Fitting an antibody to the helical face of an Hpt domain

A surface that mixes hydrophobic and charged side chains sets a binder two tasks at once: it must cover the nonpolar groups, and it must offer partners to the polar groups that it cuts off from water. The helical site considered here, on an Hpt domain-containing protein from Corallincola, is such a surface, with leucines and a phenylalanine among threonines, acidic residues and an arginine. All structures and effects on binding described here are computed predictions, not measurements.

The target sequence, which may be one domain of the protein, is: MNTSCLSEETLEKLLADTGIALWPQLRTCFIDEAQSRVEALSNCSNDRQLLLRESHTLCTSGATFGAIVLSECAGRIEGLALAGSPEEINELIAQLERLWQQTQSELLAYQPKEP

The starting binder is an antibody Fv with these heavy and light variable domains: VH: EVKLEESGGGLVQPGGSMKLSCAASGFPFGLLYMDWVRQSPEKGLEWVAEIKSKNDNYAIHYAESVKGRFTVSRDDSKSSVYLQMNSLRAEDTGIYYCSGIKYFYWGQGTLVTVSA VL: QVVLTQSPGIMSASPGEKVTITCSASSSVSSIYWFQQKPGTSPKLWIYSTSNLESGVPARFRGSGSGTSYSLTISRMEAEDAATYYCQQKSSYPVTFGGGTKLEIK

Residues are numbered sequentially along each chain, not by an antibody convention. Each step mutates the working design, the best found so far, which at first is the starting Fv.

Step 1 mutates heavy Gly26 to Ala and light Ser49 to Gly. The glycine grazes target Leu22, and the serine hydrogen bonds to target Asp32. The variant ranks far worse and is discarded. It has no reliable bound structure, so the cause is uncertain: glycine cannot replace the serine hydroxyl, and alanine may strain the heavy loop.

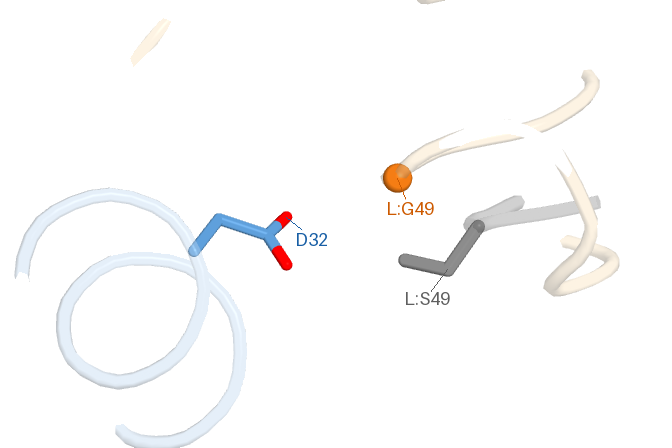
Light Ser49 to Gly is shown beside target Asp32, with the old side chain gray, the new one orange and target residues blue. These views use one predicted model apiece and draw its polar contacts as dashes; the text counts only contacts that most of the models share.

Step 2 changes heavy Asn55 to Leu and light Tyr33 to Trp. The asparagine rests on target Thr60 and hydrogen bonds to Thr64, while the tyrosine hydrogen bonds to target Asp32. The pair is predicted to boost binding and enters the working design. Leucine now lies against target Ser61 and Thr64, tryptophan covers target Thr28, and light Lys90 gains a salt bridge to target Asp32. Nonpolar packing may repay the lost hydrogen bonds, though neither mutation can be credited alone.

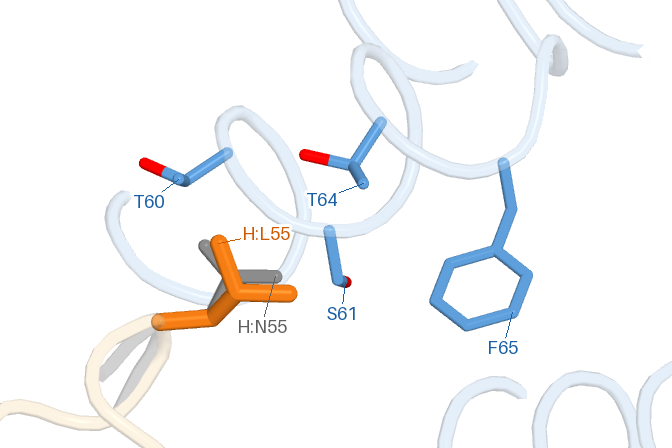
Heavy Asn55 to Leu is shown with target Thr60, Ser61, Thr64 and Phe65.

Step 3 takes heavy Pro28 to Ala and heavy Lys102 to His. The proline touches target Thr18 and Leu26; the lysine lies along target Cys29 and forms a salt bridge with Glu33. This variant underperforms badly in silico and is dropped. No dependable complex emerges, perhaps because the loop loses proline's rigidity or because histidine fits the lysine's place poorly.

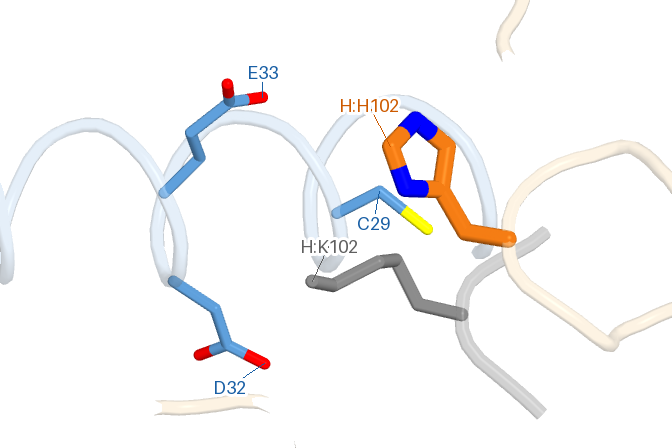
Heavy Lys102 to His is shown with target Cys29, Asp32 and Glu33.

Step 4 mutates heavy Leu55 to Ser and heavy Asp56 to Asn, both in CDR-H2. The leucine contacts target Ser61 and Thr64, and the aspartate touches target Thr57 and pairs with Arg37. The result ranks far worse, so neither is kept. Serine meets target Thr60, and asparagine reduces the salt bridge to a hydrogen bond. Less nonpolar surface and weaker charge attraction may both contribute.

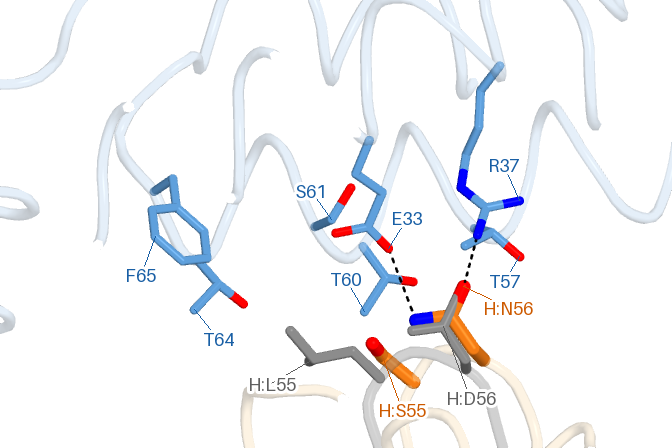
Heavy Leu55 to Ser and Asp56 to Asn are shown with target Arg37, Thr57, Thr60, Ser61 and Thr64.

Step 5 changes heavy Lys102 to Gln and light Tyr48 to His. The lysine contacts target Cys29 and Glu33, and the framework tyrosine leans on target Thr28. The variant ranks better and becomes the working design. Glutamine fits against target Cys29 and Asp32, hydrogen bonding to the aspartate and to the cysteine's backbone, while histidine only brushes target Thr28. A neutral amide may be cheaper to bury here than a charge.

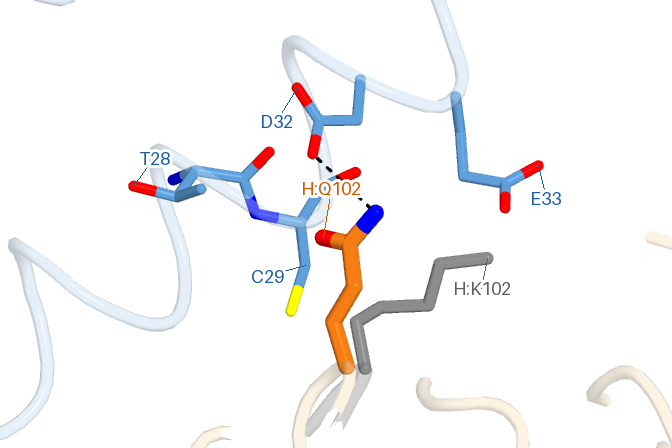
Heavy Lys102 to Gln is shown with target Thr28, Cys29, Asp32 and Glu33.

Step 6 takes heavy Tyr33 to Ser and light His48 back to Tyr. The old residues rest on target Glu33 and skim target Thr28, respectively. Predicted binding is about unchanged, and the working design stands. Serine makes no lasting contact, while light Tyr48 again packs against target Thr28. Either both effects are small or they cancel.

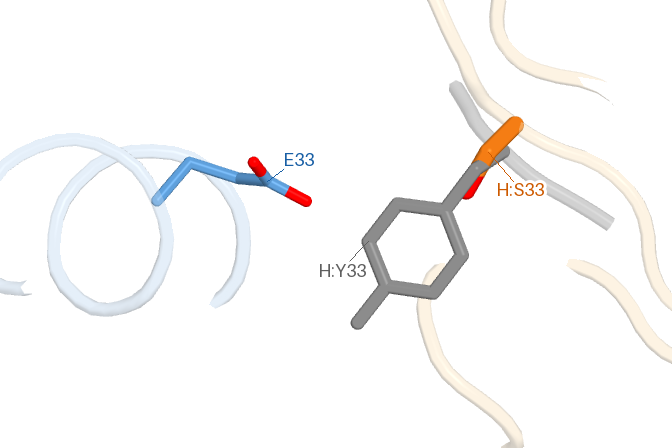
Heavy Tyr33 to Ser is shown with target Glu33.

Step 7 mutates heavy Phe27 to Ile and heavy Leu55 to Arg. The phenylalanine just reaches target Thr18 and Leu22, and the leucine sits on target Ser61. The pair is predicted to diminish binding greatly and is rejected. The variant cannot be placed with confidence. Phenylalanine may support its own loop, and arginine may be repelled by target Arg37.

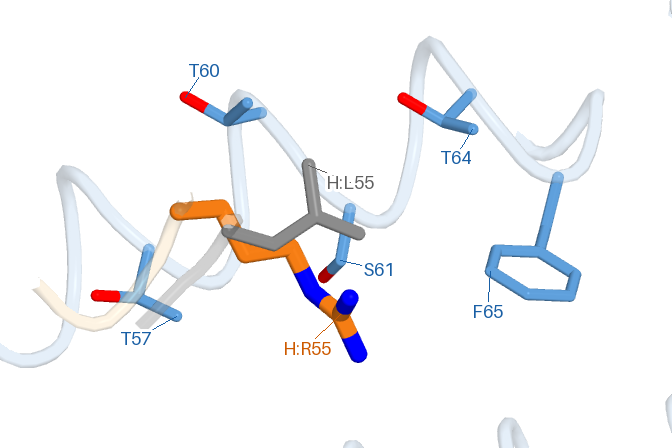
Heavy Leu55 to Arg, laid onto the earlier design's pose, is shown with target Thr57, Thr60, Ser61 and Thr64.

Step 8 combines heavy Phe104 to Ala with light His48 to Tyr. The phenylalanine, in CDR-H3, covers target Gln25 and Thr28, and the histidine grazes that same threonine. Ranking far worse, the variant is set aside. It yields no trustworthy complex. Since earlier designs tolerate light Tyr48, loss of the phenyl ring is the likelier cause.

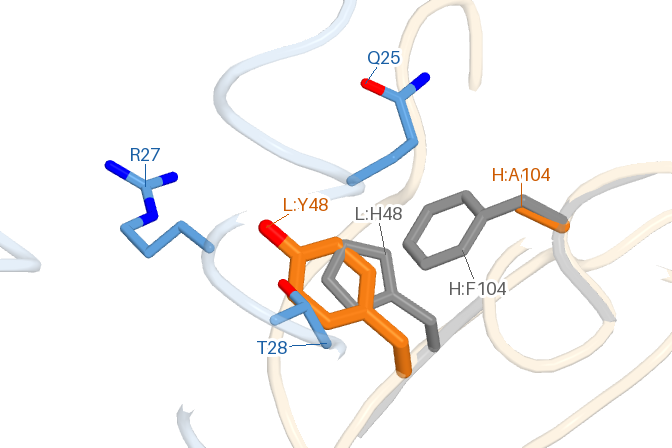
Heavy Phe104 to Ala and light His48 to Tyr are shown with target Gln25, Arg27 and Thr28.

Step 9 changes heavy Tyr33 to Asn and heavy Phe104 to Ser. The tyrosine lies against target Glu33, and the phenylalanine against target Gln25 and Thr28. In silico the variant underperforms by a wide margin and is dropped. Asparagine hydrogen bonds to target Glu33, but serine scarcely reaches target Gln25, and light Trp33 loses target Thr28. This suggests that heavy Phe104 also helps to seat the tryptophan.

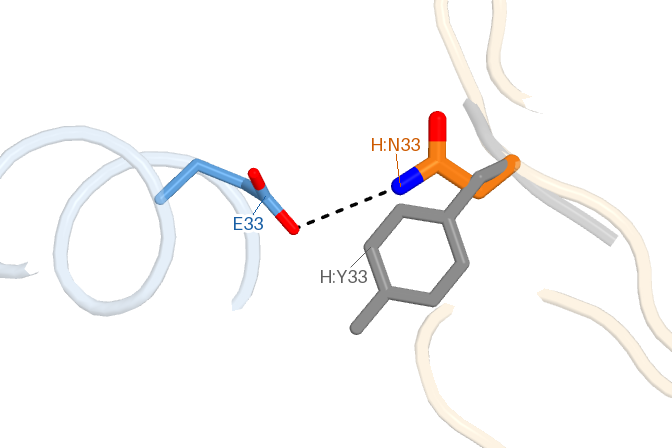
Heavy Tyr33 to Asn is shown with target Glu33.

Step 10 takes heavy Leu55 to Ser and heavy Gln102 to Leu. The leucine touches target Ser61, and the glutamine hydrogen bonds to target Asp32 and the Cys29 backbone. These mutations are predicted to diminish binding sharply and are not kept. Serine meets target Thr60 and makes a backbone hydrogen bond with Thr57. Heavy Leu102 still covers target Cys29 and Asp32, but probably leaves their polar groups unsatisfied.

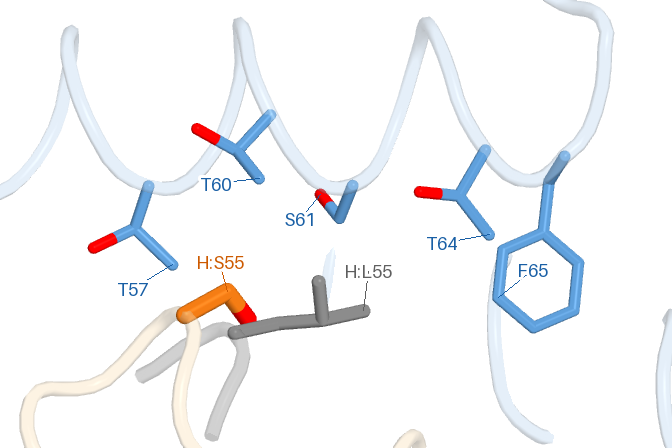
Heavy Leu55 to Ser is shown with target Thr57, Thr60, Ser61 and Thr64.

Step 11 mutates heavy Leu31 to Ile and light Lys90 to His. The leucine contacts target Thr64, and the lysine by now only brushes target Asp32. The variant ranks far better and becomes the working design. Isoleucine reaches target Phe65 as well as Thr64, histidine has no steady target contact, and heavy Tyr33 replaces heavy Leu32 against target Cys29. The β-branched side chain may fit this patch more closely, but removing a poorly paired charge could also help.

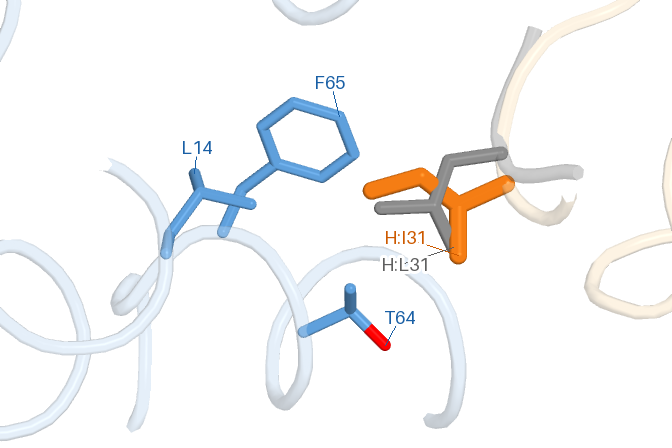
Heavy Leu31 to Ile is shown with target Leu14, Thr64 and Phe65.

Step 12 changes heavy Gly26 to Asp and heavy Ile101 to Pro. The glycine skims target Leu22, and the isoleucine presses on target Leu22 and Gln25. The pair underperforms severely in silico and is discarded. No convincing bound structure results. A charge beside the target leucine and a proline constraining CDR-H3 are both plausible causes.

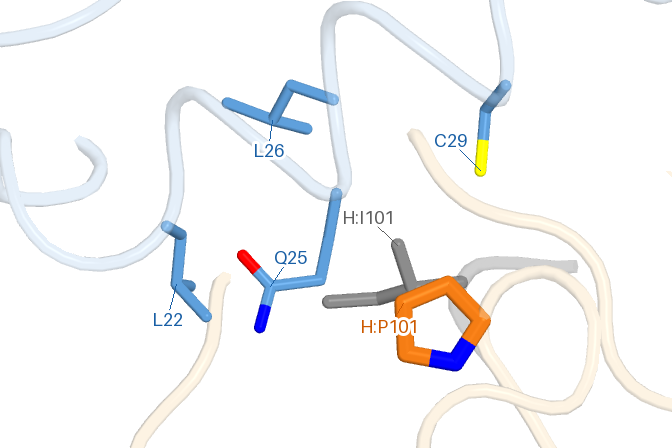
Heavy Ile101 to Pro is shown with target Leu22, Gln25, Leu26 and Cys29.

Step 13 takes heavy Tyr33 to Gly and heavy Asp56 to Asn. The tyrosine covers target Cys29 and Glu33. The aspartate pairs with target Arg37 and hydrogen bonds to Thr57, though it lies near the like charge of target Glu33. The variant ranks worse and is not retained. Glycine loses contact, while asparagine hydrogen bonds to target Glu33 and Arg37. As in step 4, the missing salt bridge may be costly, although the lost ring could share the blame.

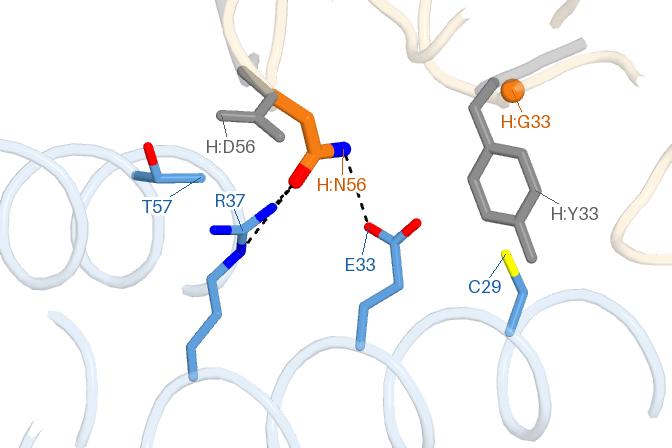
Heavy Asp56 to Asn and Tyr33 to Gly are shown with target Cys29, Glu33, Arg37 and Thr57.

Step 14 mutates heavy Ile31 to Val and heavy Tyr33 to Phe. The isoleucine touches target Thr64 and Phe65, and the tyrosine touches target Cys29 and Glu33. The variant ranks about level with the working design, which stays in place. Both new residues preserve those contacts, suggesting that neither isoleucine's extra carbon nor tyrosine's hydroxyl is essential.

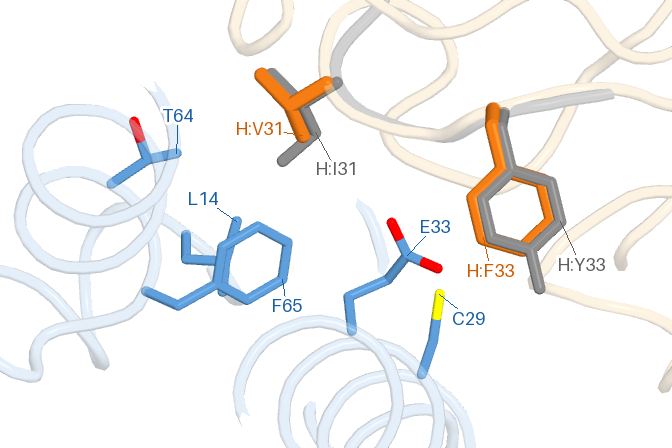
Heavy Ile31 to Val and Tyr33 to Phe are shown with target Leu14, Cys29, Glu33, Thr64 and Phe65.

Step 15 changes heavy Lys52 to Asn and heavy Leu55 to Ser. The lysine forms a salt bridge with target Glu33 while lying near the positive Arg37, and the leucine spans target Thr60, Ser61 and Thr64. The pair is predicted to diminish binding and is dropped. Asparagine hardly reaches target Glu33, and serine meets target Thr57 and Thr60 but gives up Ser61 and Thr64. The lost salt bridge and packing seem to outweigh any relief of repulsion.

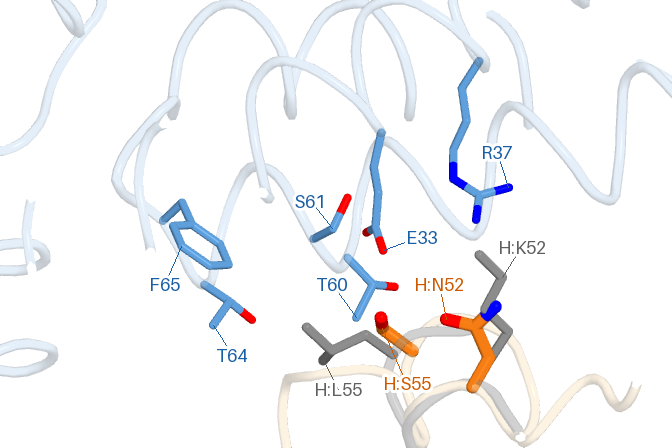
Heavy Leu55 to Ser and Lys52 to Asn are shown with target Glu33, Arg37, Thr60, Ser61 and Thr64.

Step 16 pairs heavy Leu55 to Ser with heavy Phe104 to Tyr. The leucine covers target Thr60, Ser61 and Thr64, and the phenylalanine covers target Gln25 and Thr28. This combination ranks far worse and is rejected. Tyrosine keeps the ring's contacts and adds a hydrogen bond to target Thr28, but serine holds only target Thr60, and heavy Lys52 loses its salt bridge. Every variant with heavy Ser55 underperforms, which casts suspicion on the serine, although none tests it alone.

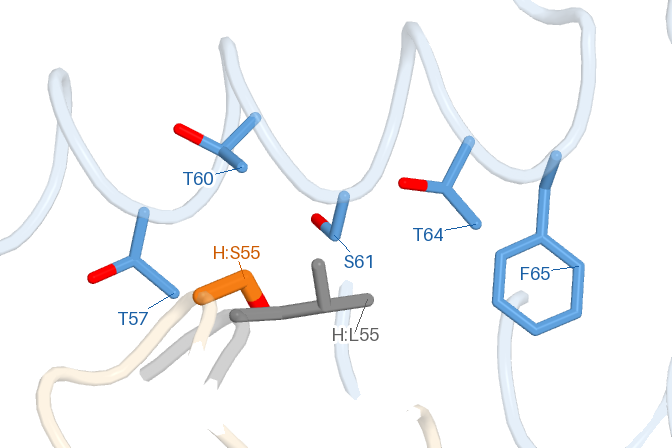
Heavy Leu55 to Ser is shown with target Thr57, Thr60, Ser61, Thr64 and Phe65.

Step 17 takes heavy Phe27 to Trp and heavy Leu32 to Asn. The phenylalanine grazes target Thr18 and Leu22, and the leucine rests on target Leu26. A large loss of binding is predicted, so neither is kept. With no reliable complex to inspect, one can only infer that tryptophan crowds CDR-H1 or that a polar amide suits the target leucine poorly.

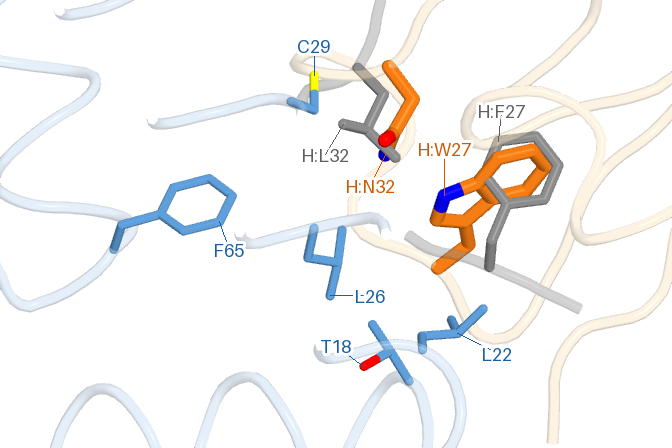
Heavy Leu32 to Asn and Phe27 to Trp are shown with target Thr18, Leu22, Leu26, Cys29 and Phe65.

Step 18 mutates heavy Leu32 to Phe and heavy Phe104 to Ile. The leucine meets target Leu26, and the phenylalanine meets target Gln25 and Thr28. The variant greatly underperforms in silico and is set aside. Its placement on the target is uncertain. Both replacements are hydrophobic, so size and shape probably matter at one or both positions.

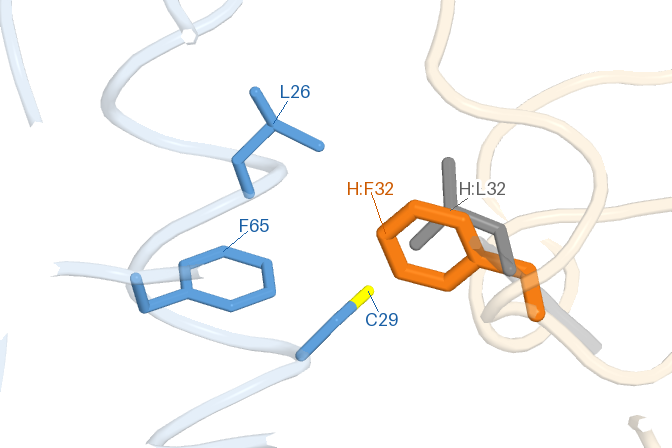
Heavy Leu32 to Phe is shown with target Leu26, Cys29 and Phe65.

The best design overall is the one from step 11, which ranks far better than the start and has a confidently predicted interface. It carries heavy Leu31 to Ile, Asn55 to Leu and Lys102 to Gln, with light Tyr33 to Trp, Tyr48 to His and Lys90 to His.

Its sequence is: VH: EVKLEESGGGLVQPGGSMKLSCAASGFPFGILYMDWVRQSPEKGLEWVAEIKSKLDNYAIHYAESVKGRFTVSRDDSKSSVYLQMNSLRAEDTGIYYCSGIQYFYWGQGTLVTVSA VL: QVVLTQSPGIMSASPGEKVTITCSASSSVSSIWWFQQKPGTSPKLWIHSTSNLESGVPARFRGSGSGTSYSLTISRMEAEDAATYYCQQHSSYPVTFGGGTKLEIK

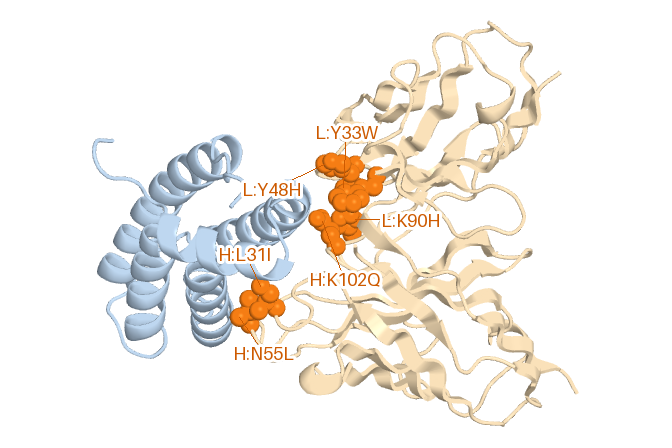
The whole final complex is shown with the target pale blue, the binder pale orange and the side chains that differ from the start as orange spheres.

For this target, the predictions favor an interface carried mainly by the heavy chain, though paired mutations make each single preference an inference. Aliphatic side chains suit the target's Thr60 to Phe65 stretch, with isoleucine or valine at heavy 31 and leucine at heavy 55. Heavy Pro28, Leu32 and Ile101 cover the patch around target Leu22 and Leu26, and the rings of heavy Phe104 and light Trp33 cover target Thr28.

Among polar contacts, the predictions favor glutamine at heavy 102 for target Asp32 and the Cys29 backbone, lysine at heavy 52 for target Glu33, and aspartate at heavy 56 for target Arg37. Heavy 33 and light 48 appear more forgiving. The predictions weigh against serine or arginine at heavy 55, replacing heavy Phe104, neutralizing the CDR-H2 salt bridges, and disturbing heavy Gly26, Phe27, Pro28, Leu32 or Ile101.